User: The target is a disease resistance protein from Sesamum.

Target sequence: MLHSLNKLSLENSRLQWEDITTKIGSLPLLQVPKLFNDAVIGPRWETVEGQFCRLTFPRIFGIDDLEYWTVAESSHFPCLKHLDLVEVCKLKKIPPSFGEIQTLEWIKLNDCSDSAVVSTKEIAEQQEEFGNQDFLVQVYIYGEPNYKLKSLASHNFRIF

Starting minibinder: MRVIARFEFPPDAEPPVAEALDIVQDLFGDFIRGMTVEQVTTPEQTVIHFRNPDDELIVFVRRN

Co-folded model of the target and the binder:
């Protein structure tokens, strides 16, 4: 039976990232997943090619355990337009391959780690070199951002 | 009652209890023990509720 779901929201389901990749990622029409709080546990998320075929706008909010997100090729997210991360505090980097995703329009980070913010600056630079002149990163930081983070701001990398 | 998952079908989709059940079994295998299913249809939407004895709820929605 062909799964026709295009949106989902998970909270307190305590799935593993392997379940997300293999079971949620195999939903052929999924565009807008929303993952809240204890929806997914575990420190590592590794994607594989051929999944998330229609994924457009993932939102990840309050996922405390995620430290390493590995995406080996930009083709793992062929339709990705938007990324919204809120309070994903242990995540060390946004996957560098996102610099090569031609469909990507913006990334928004709210209260994420300093290293994730820095990694997204590198993605913004690569997107500009790739010719994506409309790409935008928006970073929201609770409290006072340190001096090095403030220095990253530019026309396509905004810090609030 | 605690909603642990919410899934949406596009407006043109058939409202398939079988597809919804297949997804619940695949993702939440232990959820199905003692599970009840209720479908409610209004002019605005069709909703399928899966409830287990632990007061957990999985919801599927199709907006008409």
């Amino acid at each position: 039976m062909l799964h026709s779901l295009n949106k989902l929201s998970l909270e307190n389901s305590r799935l593993q990232w392997e379940d997300i990749t293999t079971k949620i990622g195999s939903l052929p029409l999924l565009q807008v997943p929303k993952l809240f709080n204890d929806a997914v546990i575990g420190p590592r998320w590794e994607t594989v090619e051929g999944q998330f075929c229609r994924l457009t706008f993932p939102r990840i909010f309050g996922i405390d355990d995620l430290e390493y997100w590995t995406v080996a090729e930009s083709s793992h997210f062929p339709c990705l337009k938007h990324l919204d991360l809120v309070e994903v505090c242990k995540l060390k980097k946004i996957p560098p391959s996102f610099g090569e995703i031609q469909t990507l329009e913006w990334i928004k980070l709210n209260d994420c780690s300093d290293s994730a913010v820095v990694s997204t600056k590198e993605i913004a630079e690569q997107q500009e070199e790739f010719g994506n002149q409309d790409f935008l990163v928006q970073v929201y930081i609770y409290g006072e951002p340190n001096y090095k983070l403030k220095s990253l701001a530019s026309h396509n990398f905004r810090i609030f | 009652m605690r909603v642990i998952a919410r899934f949406e079908f596009p407006p043109d989709a058939e409202p398939p209890v079988a597809e919804a059940l297949d997804i619940v079994q695949d993702l939440f295998g232990d959820f199905i023990r003692g599970m009840t299913v209720e479908q409610v249809t209004t002019p605005e939407q069709t909703v399928i509720h899966f409830r287990n004895p632990d007061d957990e709820l999985i919801v599927f929605v199709r907006r008409n």

Advisor: All structures and outcomes here are computed predictions, untested by experiment.

User: True or false: mutating the binder's Phe7 to Asp is predicted to favor binding.

Advisor: False; it is predicted to disfavor binding. Phe7, on the binder's first strand, rests against the target's Leu5 and Leu8. With Asp, no reliable binding pose emerges, probably because a small, charged side chain suits those leucines poorly. The starting design remains the parent, the best design so far and the basis for new variants.

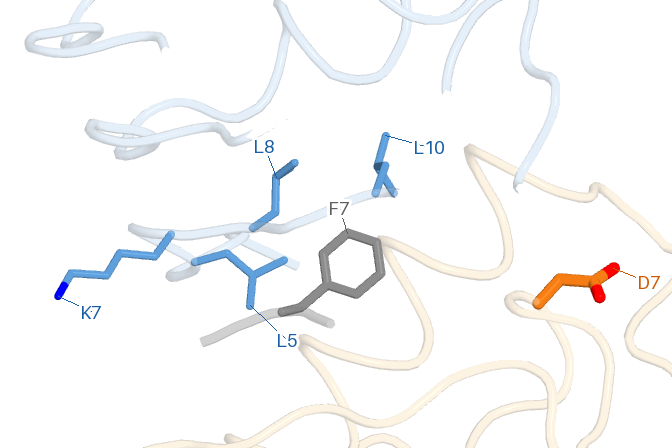
Phe7 to Asp overlaid on the parent's pose, with the old side chain gray, the new one orange, and target Leu5, Lys7, Leu8 and Leu10 blue. Dashes in these pictures mark polar contacts in a single prediction; the description keeps to bonds found in a majority of the models.

User: If Phe9 were mutated to Leu, would you expect a stronger or weaker binder?

Advisor: Weaker, by prediction. Phe9 lies on the same strand, against the target's Ser4 and Leu5, and the variant cannot be placed with confidence. Leu is also hydrophobic, so the ring's size or flat shape seems to matter.

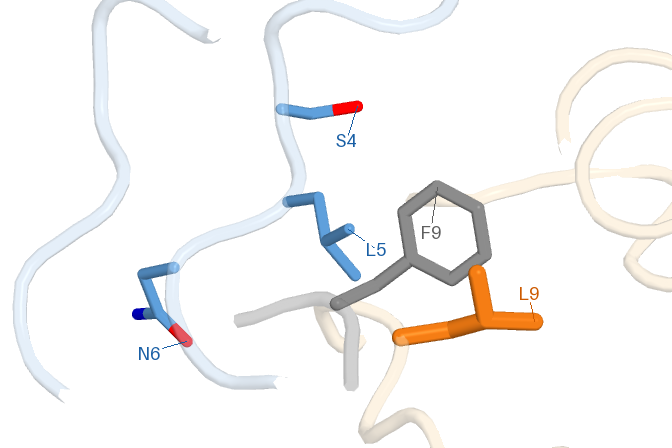
Phe9 to Leu, with target Ser4, Leu5 and Asn6.

User: Is the interaction likely to be reinforced by Asp26 to Glu?

Advisor: No, likely left as is. Asp26, on the binder's first helix, sits against the target's Lys23 and hydrogen-bonds to it through the backbone. Glu keeps the charge but only grazes that lysine, suggesting that close contact here is dispensable. The parent keeps Asp.

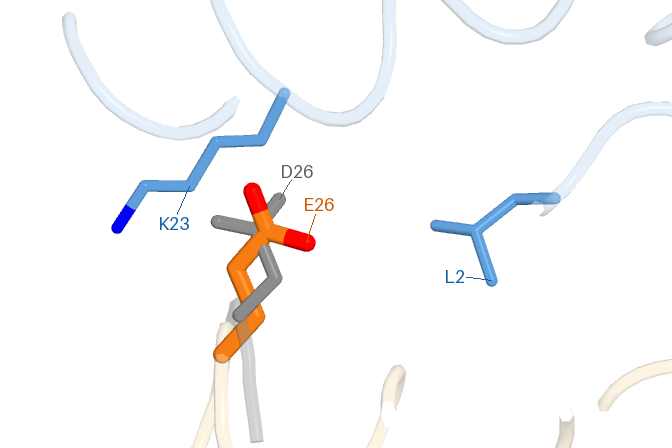
Asp26 to Glu, with target Leu2 and Lys23.

User: Relative to the parent, is a variant with Glu19 to Pro and Leu27 to His a tighter or a looser binder?

Advisor: Looser, as modelled. Both positions are on the first helix. Glu19 hydrogen-bonds to the target's His3 side chain and the backbone of His3 and Ser4, while Leu27 leans on the target's Lys23 and Ile24. The variant has no dependable pose. Proline may distort the helix and histidine may spoil a nonpolar contact, but their effects cannot be separated.

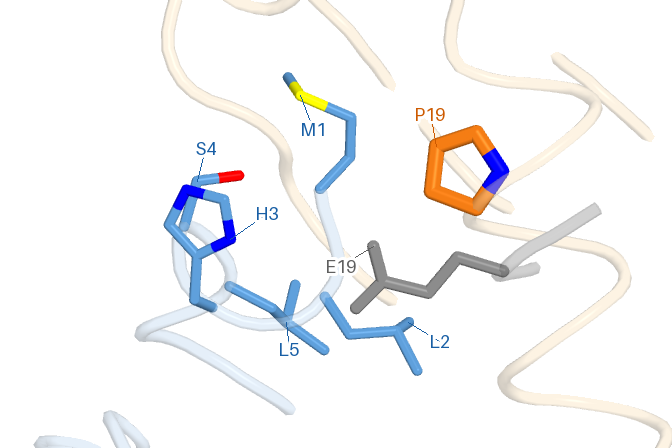
Glu19 to Pro, with target Met1 through Leu5.

User: True or false: Ala5 to Arg would favor binding.

Advisor: False; it is expected to disfavor binding. Ala5, on the first strand, just brushes the target's Ser9 and Leu10. With Arg the binder's placement becomes uncertain, perhaps because a long, charged side chain fits badly beside the target's leucines.

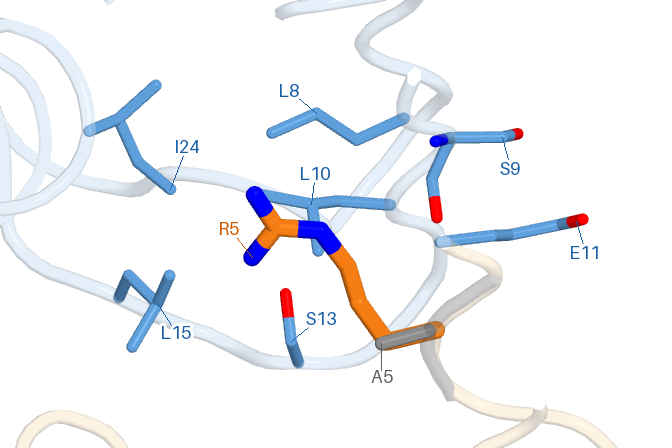
Ala5 to Arg overlaid on the parent's pose, with target residues including Leu8, Ser9 and Leu10.

User: If Glu8 were mutated to Pro, would you call the result stronger or weaker?

Advisor: Weaker, according to the predictions. Glu8 forms backbone hydrogen bonds with the backbone of the target's Asn6 and Lys7, pairing the binder's strand with the target's. Proline lacks the amide hydrogen and bends strands, which plausibly explains why no convincing complex emerges.

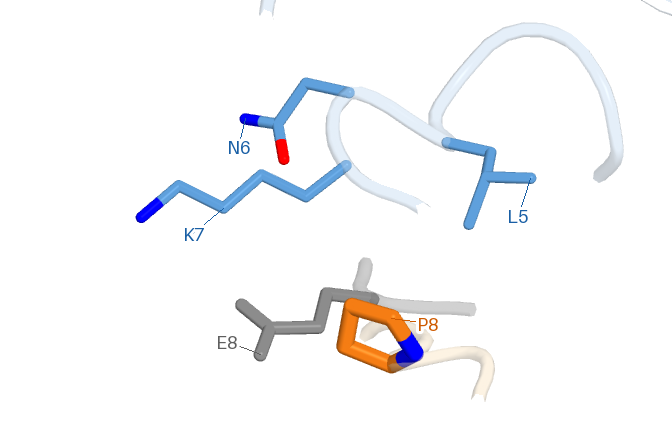
Glu8 to Pro, with target Leu5, Asn6 and Lys7.

User: Is the interaction likely to be reinforced by Glu8 to Asp together with Glu19 to Arg?

Advisor: No, likely undermined. The parent pairs strands at Glu8 and reaches the target's His3 and Ser4 through Glu19, whereas the variant finds no clear pose. Asp is generally less suited to strands, and Arg reverses a charge; either or both could be responsible.

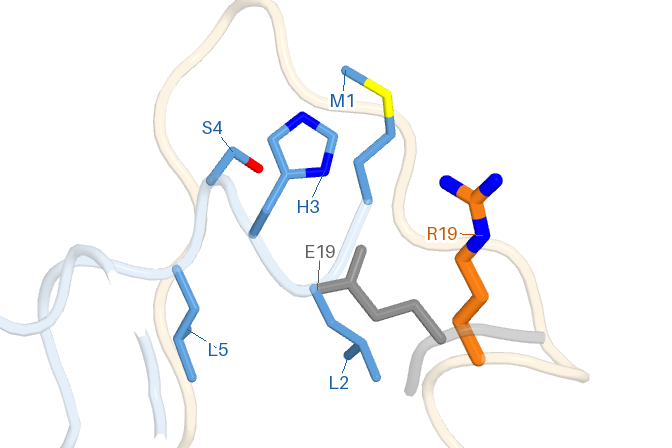
Glu19 to Arg, with target Met1 through Leu5.

User: Relative to the parent, is the Leu27 to Met variant tighter or looser?

Advisor: Neither; predicted affinity is about the same. Met lies against the target's Lys23 and Ile24 just as Leu does, so another hydrophobic side chain of similar size appears acceptable. Leu stays.

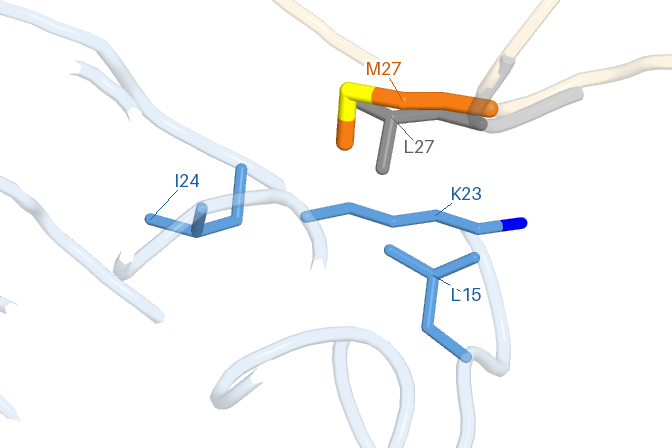
Leu27 to Met, with target Leu15, Lys23 and Ile24.

User: True or false: Asp22 to Glu would favor binding.

Advisor: False; predicted binding is essentially unaffected. This helix position skims the target's His3 as Asp and its Met1 as Glu. It seems too peripheral for the extra length to matter, and the parent stands.

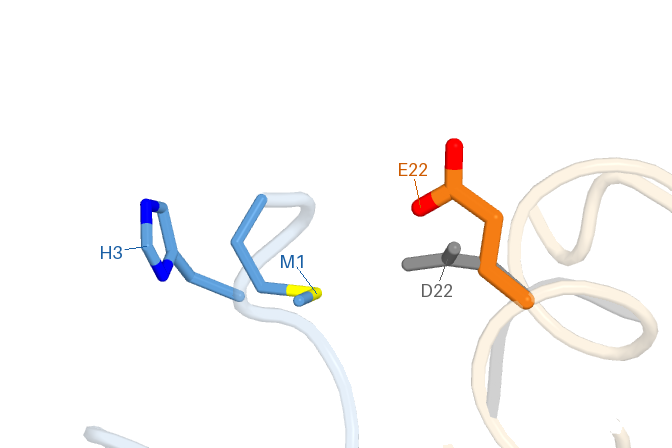
Asp22 to Glu, with target Met1 and His3.

User: If Glu19 were mutated to Asp, would the binder be stronger or weaker?

Advisor: Neither; it is computed to be comparable. The shorter Asp gives up the hydrogen bonds to the target's His3 and Ser4 and rests against its Met1. Elsewhere, binder Ile23 shifts from target His3 to Leu2, and binder Phe60 loses touch with target Leu5. Those hydrogen bonds therefore look nonessential, though the parent retains Glu.

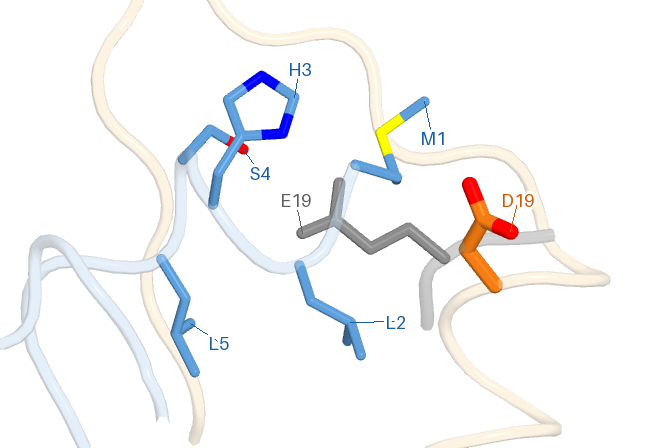
Glu19 to Asp, with target Met1 through Leu5.

User: Is the interaction likely to be reinforced by Glu8 to Ile plus Glu19 to Ile?

Advisor: No, likely undermined. Glu8 normally lies against the target's Lys7, and Glu19 against its His3, but this variant cannot be positioned reliably. Nonpolar side chains may suit those polar neighbors less well, although neither mutation can be singled out.

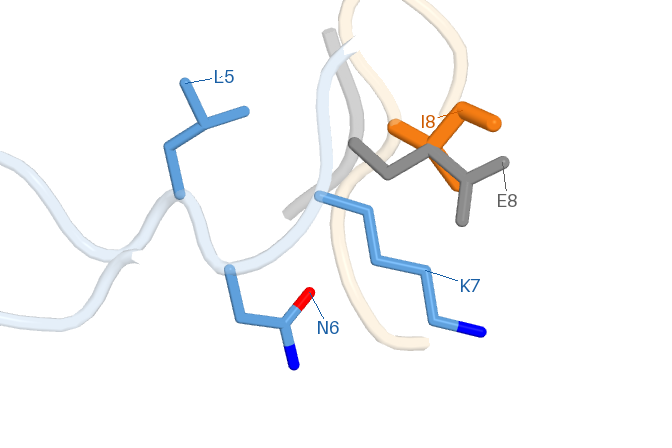
Glu8 to Ile, with target Leu5, Asn6 and Lys7.

User: Compared with the parent, is the Leu27 to Arg variant tighter or looser?

Advisor: Looser, by prediction. Leu's fit against the target's Lys23 and Ile24 gives way to an uncertain pose. Since Met is tolerated, the likely problem is bringing a positive charge onto a largely nonpolar patch beside a lysine.

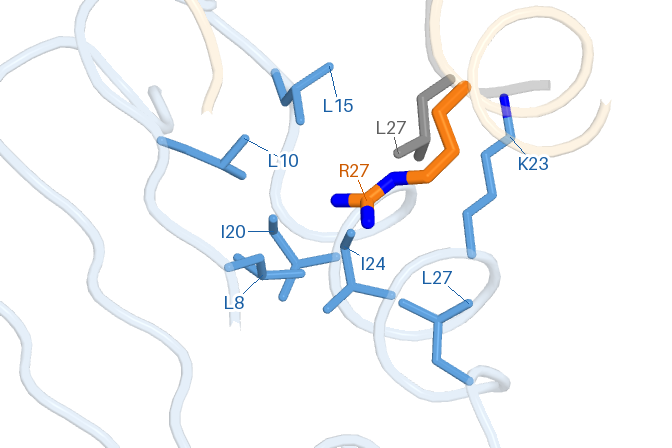
Binder Leu27 to Arg overlaid on the parent's pose, with target residues including Leu15, Lys23 and Ile24.

User: True or false: Met1 to Arg would favor binding.

Advisor: True, as modelled. Neither residue makes a lasting target contact from this spot at the start of the first strand, so the contacts do not explain the gain. This variant becomes the parent.

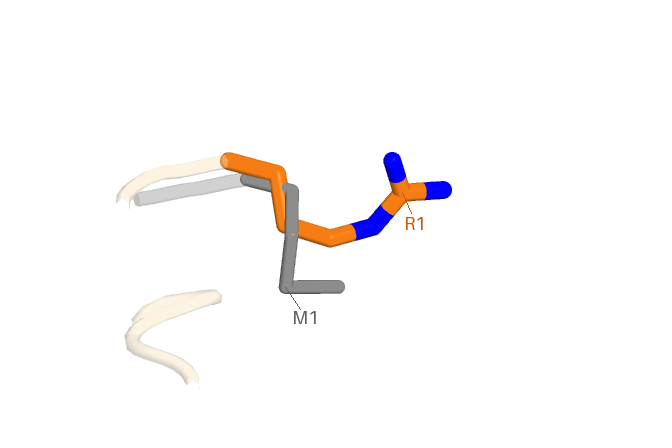
Met1 to Arg, with no target residue near enough to be drawn.

User: If Pro10 to Phe and Ile23 to Leu were made together, would you expect a stronger or weaker binder?

Advisor: Stronger, in the predictions. Pro10, in the loop after the first strand, hardly reaches the target's Ser4. Phe makes a backbone-to-backbone hydrogen bond with Ser4 and settles against the target's Ser4, Asn6 and Leu29. On the helix, Ile23 touches target Leu2 and His3 in this parent, while Leu keeps only Leu2. Binder Ile4 also loses contact with target Ser13.

Phe offers a broad ring and the amide hydrogen that proline lacks, a plausible source of the gain, but neither mutation is assessed alone. Both pass into the new parent.

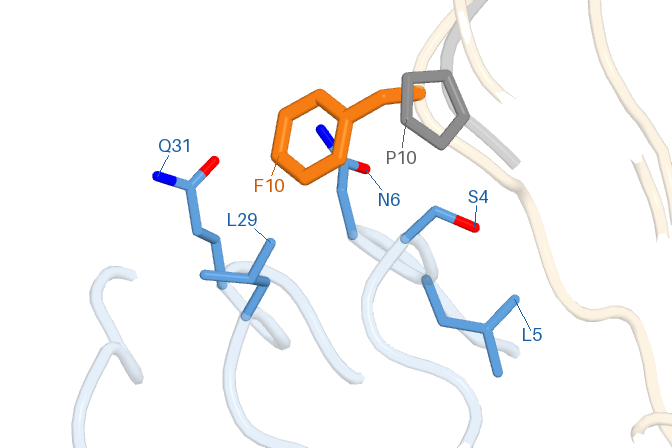
Pro10 to Phe, with target Ser4, Leu5, Asn6, Leu29 and Gln31.

User: Is the interaction likely to be reinforced by Glu19 to Arg on its own?

Advisor: No, likely undermined. In the current parent Glu19 lies against the target's Leu2, whereas Arg meets its Met1. Given that Asp is tolerated in the starting design, this position may prefer a negative charge near the target's amino terminus. Glu stays.

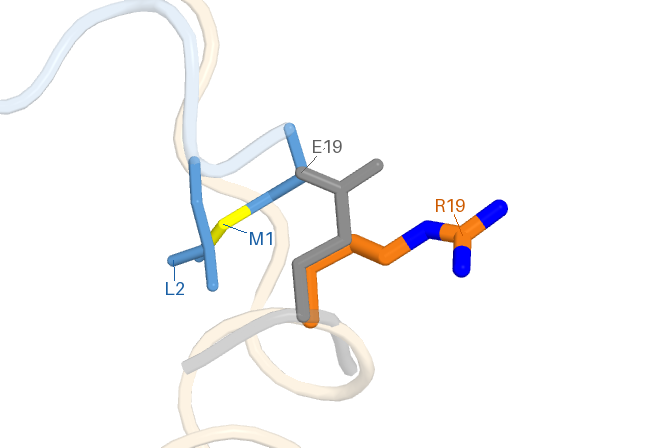
Glu19 to Arg, with target Met1 and Leu2.

User: Relative to the parent, is the Ala5 to Ile variant tighter or looser?

Advisor: Tighter, by a large predicted margin. Where Ala only brushes the target's Ser9 and Leu10, Ile nestles against its Leu8 and Leu10. A branched, hydrophobic side chain suits a strand and probably fills space that Ala leaves open, without the charge that Arg brings.

Elsewhere, binder Arg1 now touches target Asn12 and hydrogen-bonds to its backbone, though it also nears the like-charged target Arg14. Binder Asp26 loses its backbone hydrogen bond to target Lys23. Ile5 is kept.

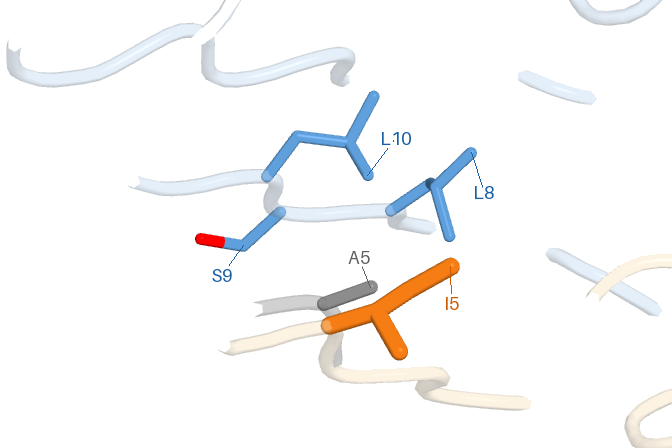
Ala5 to Ile, with target Leu8, Ser9 and Leu10.

User: Which design is best overall?

Advisor: The one combining Met1 to Arg, Ala5 to Ile, Pro10 to Phe and Ile23 to Leu. It is predicted to bind far better than the start, with a confidently modelled interface.

Final sequence: RRVIIRFEFFPDAEPPVAEALDLVQDLFGDFIRGMTVEQVTTPEQTVIHFRNPDDELIVFVRRN

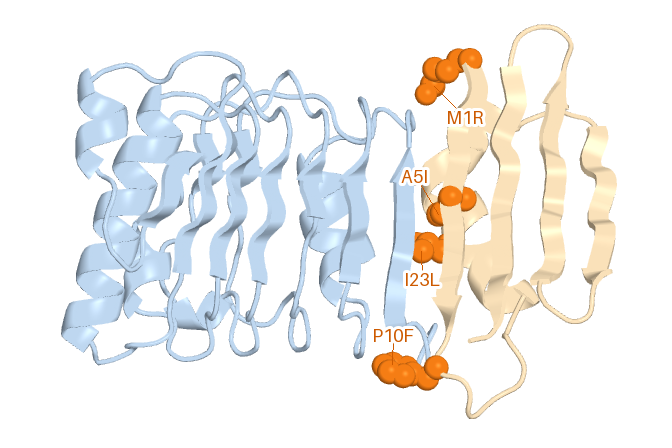
The final complex, with the target pale blue, the binder pale orange, and side chains that differ from the start as orange spheres.

User: What does this target want from a binder?

Advisor: The predictions favor a strand that pairs with the target's backbone from Ser4 to Glu11, through binder positions 4, 6 and 8 and loop position 10. Hydrophobic side chains support that pairing: Ile5 against target Leu8 and Leu10, Phe7 against target Leu5 and Leu8, and Phe9 against target Leu2 and Leu5. Phe10, which reaches target Leu29, is favored in combination with binder Leu23. Arg is favored at position 1, for unclear reasons.

On the helix, they favor Leu or Met at 27 and an acidic residue at 19, and accept Asp or Glu at 22 and 26. In the final model, Asp26 forms a salt bridge with target Lys23, and Phe28, never varied, covers target Leu10 and Leu15.

They argue against proline within the pairing strand, trading the ring at 9 for Leu, Arg at 19, and charged side chains at 5, 7 or 27, where the binder meets the target's nonpolar surface.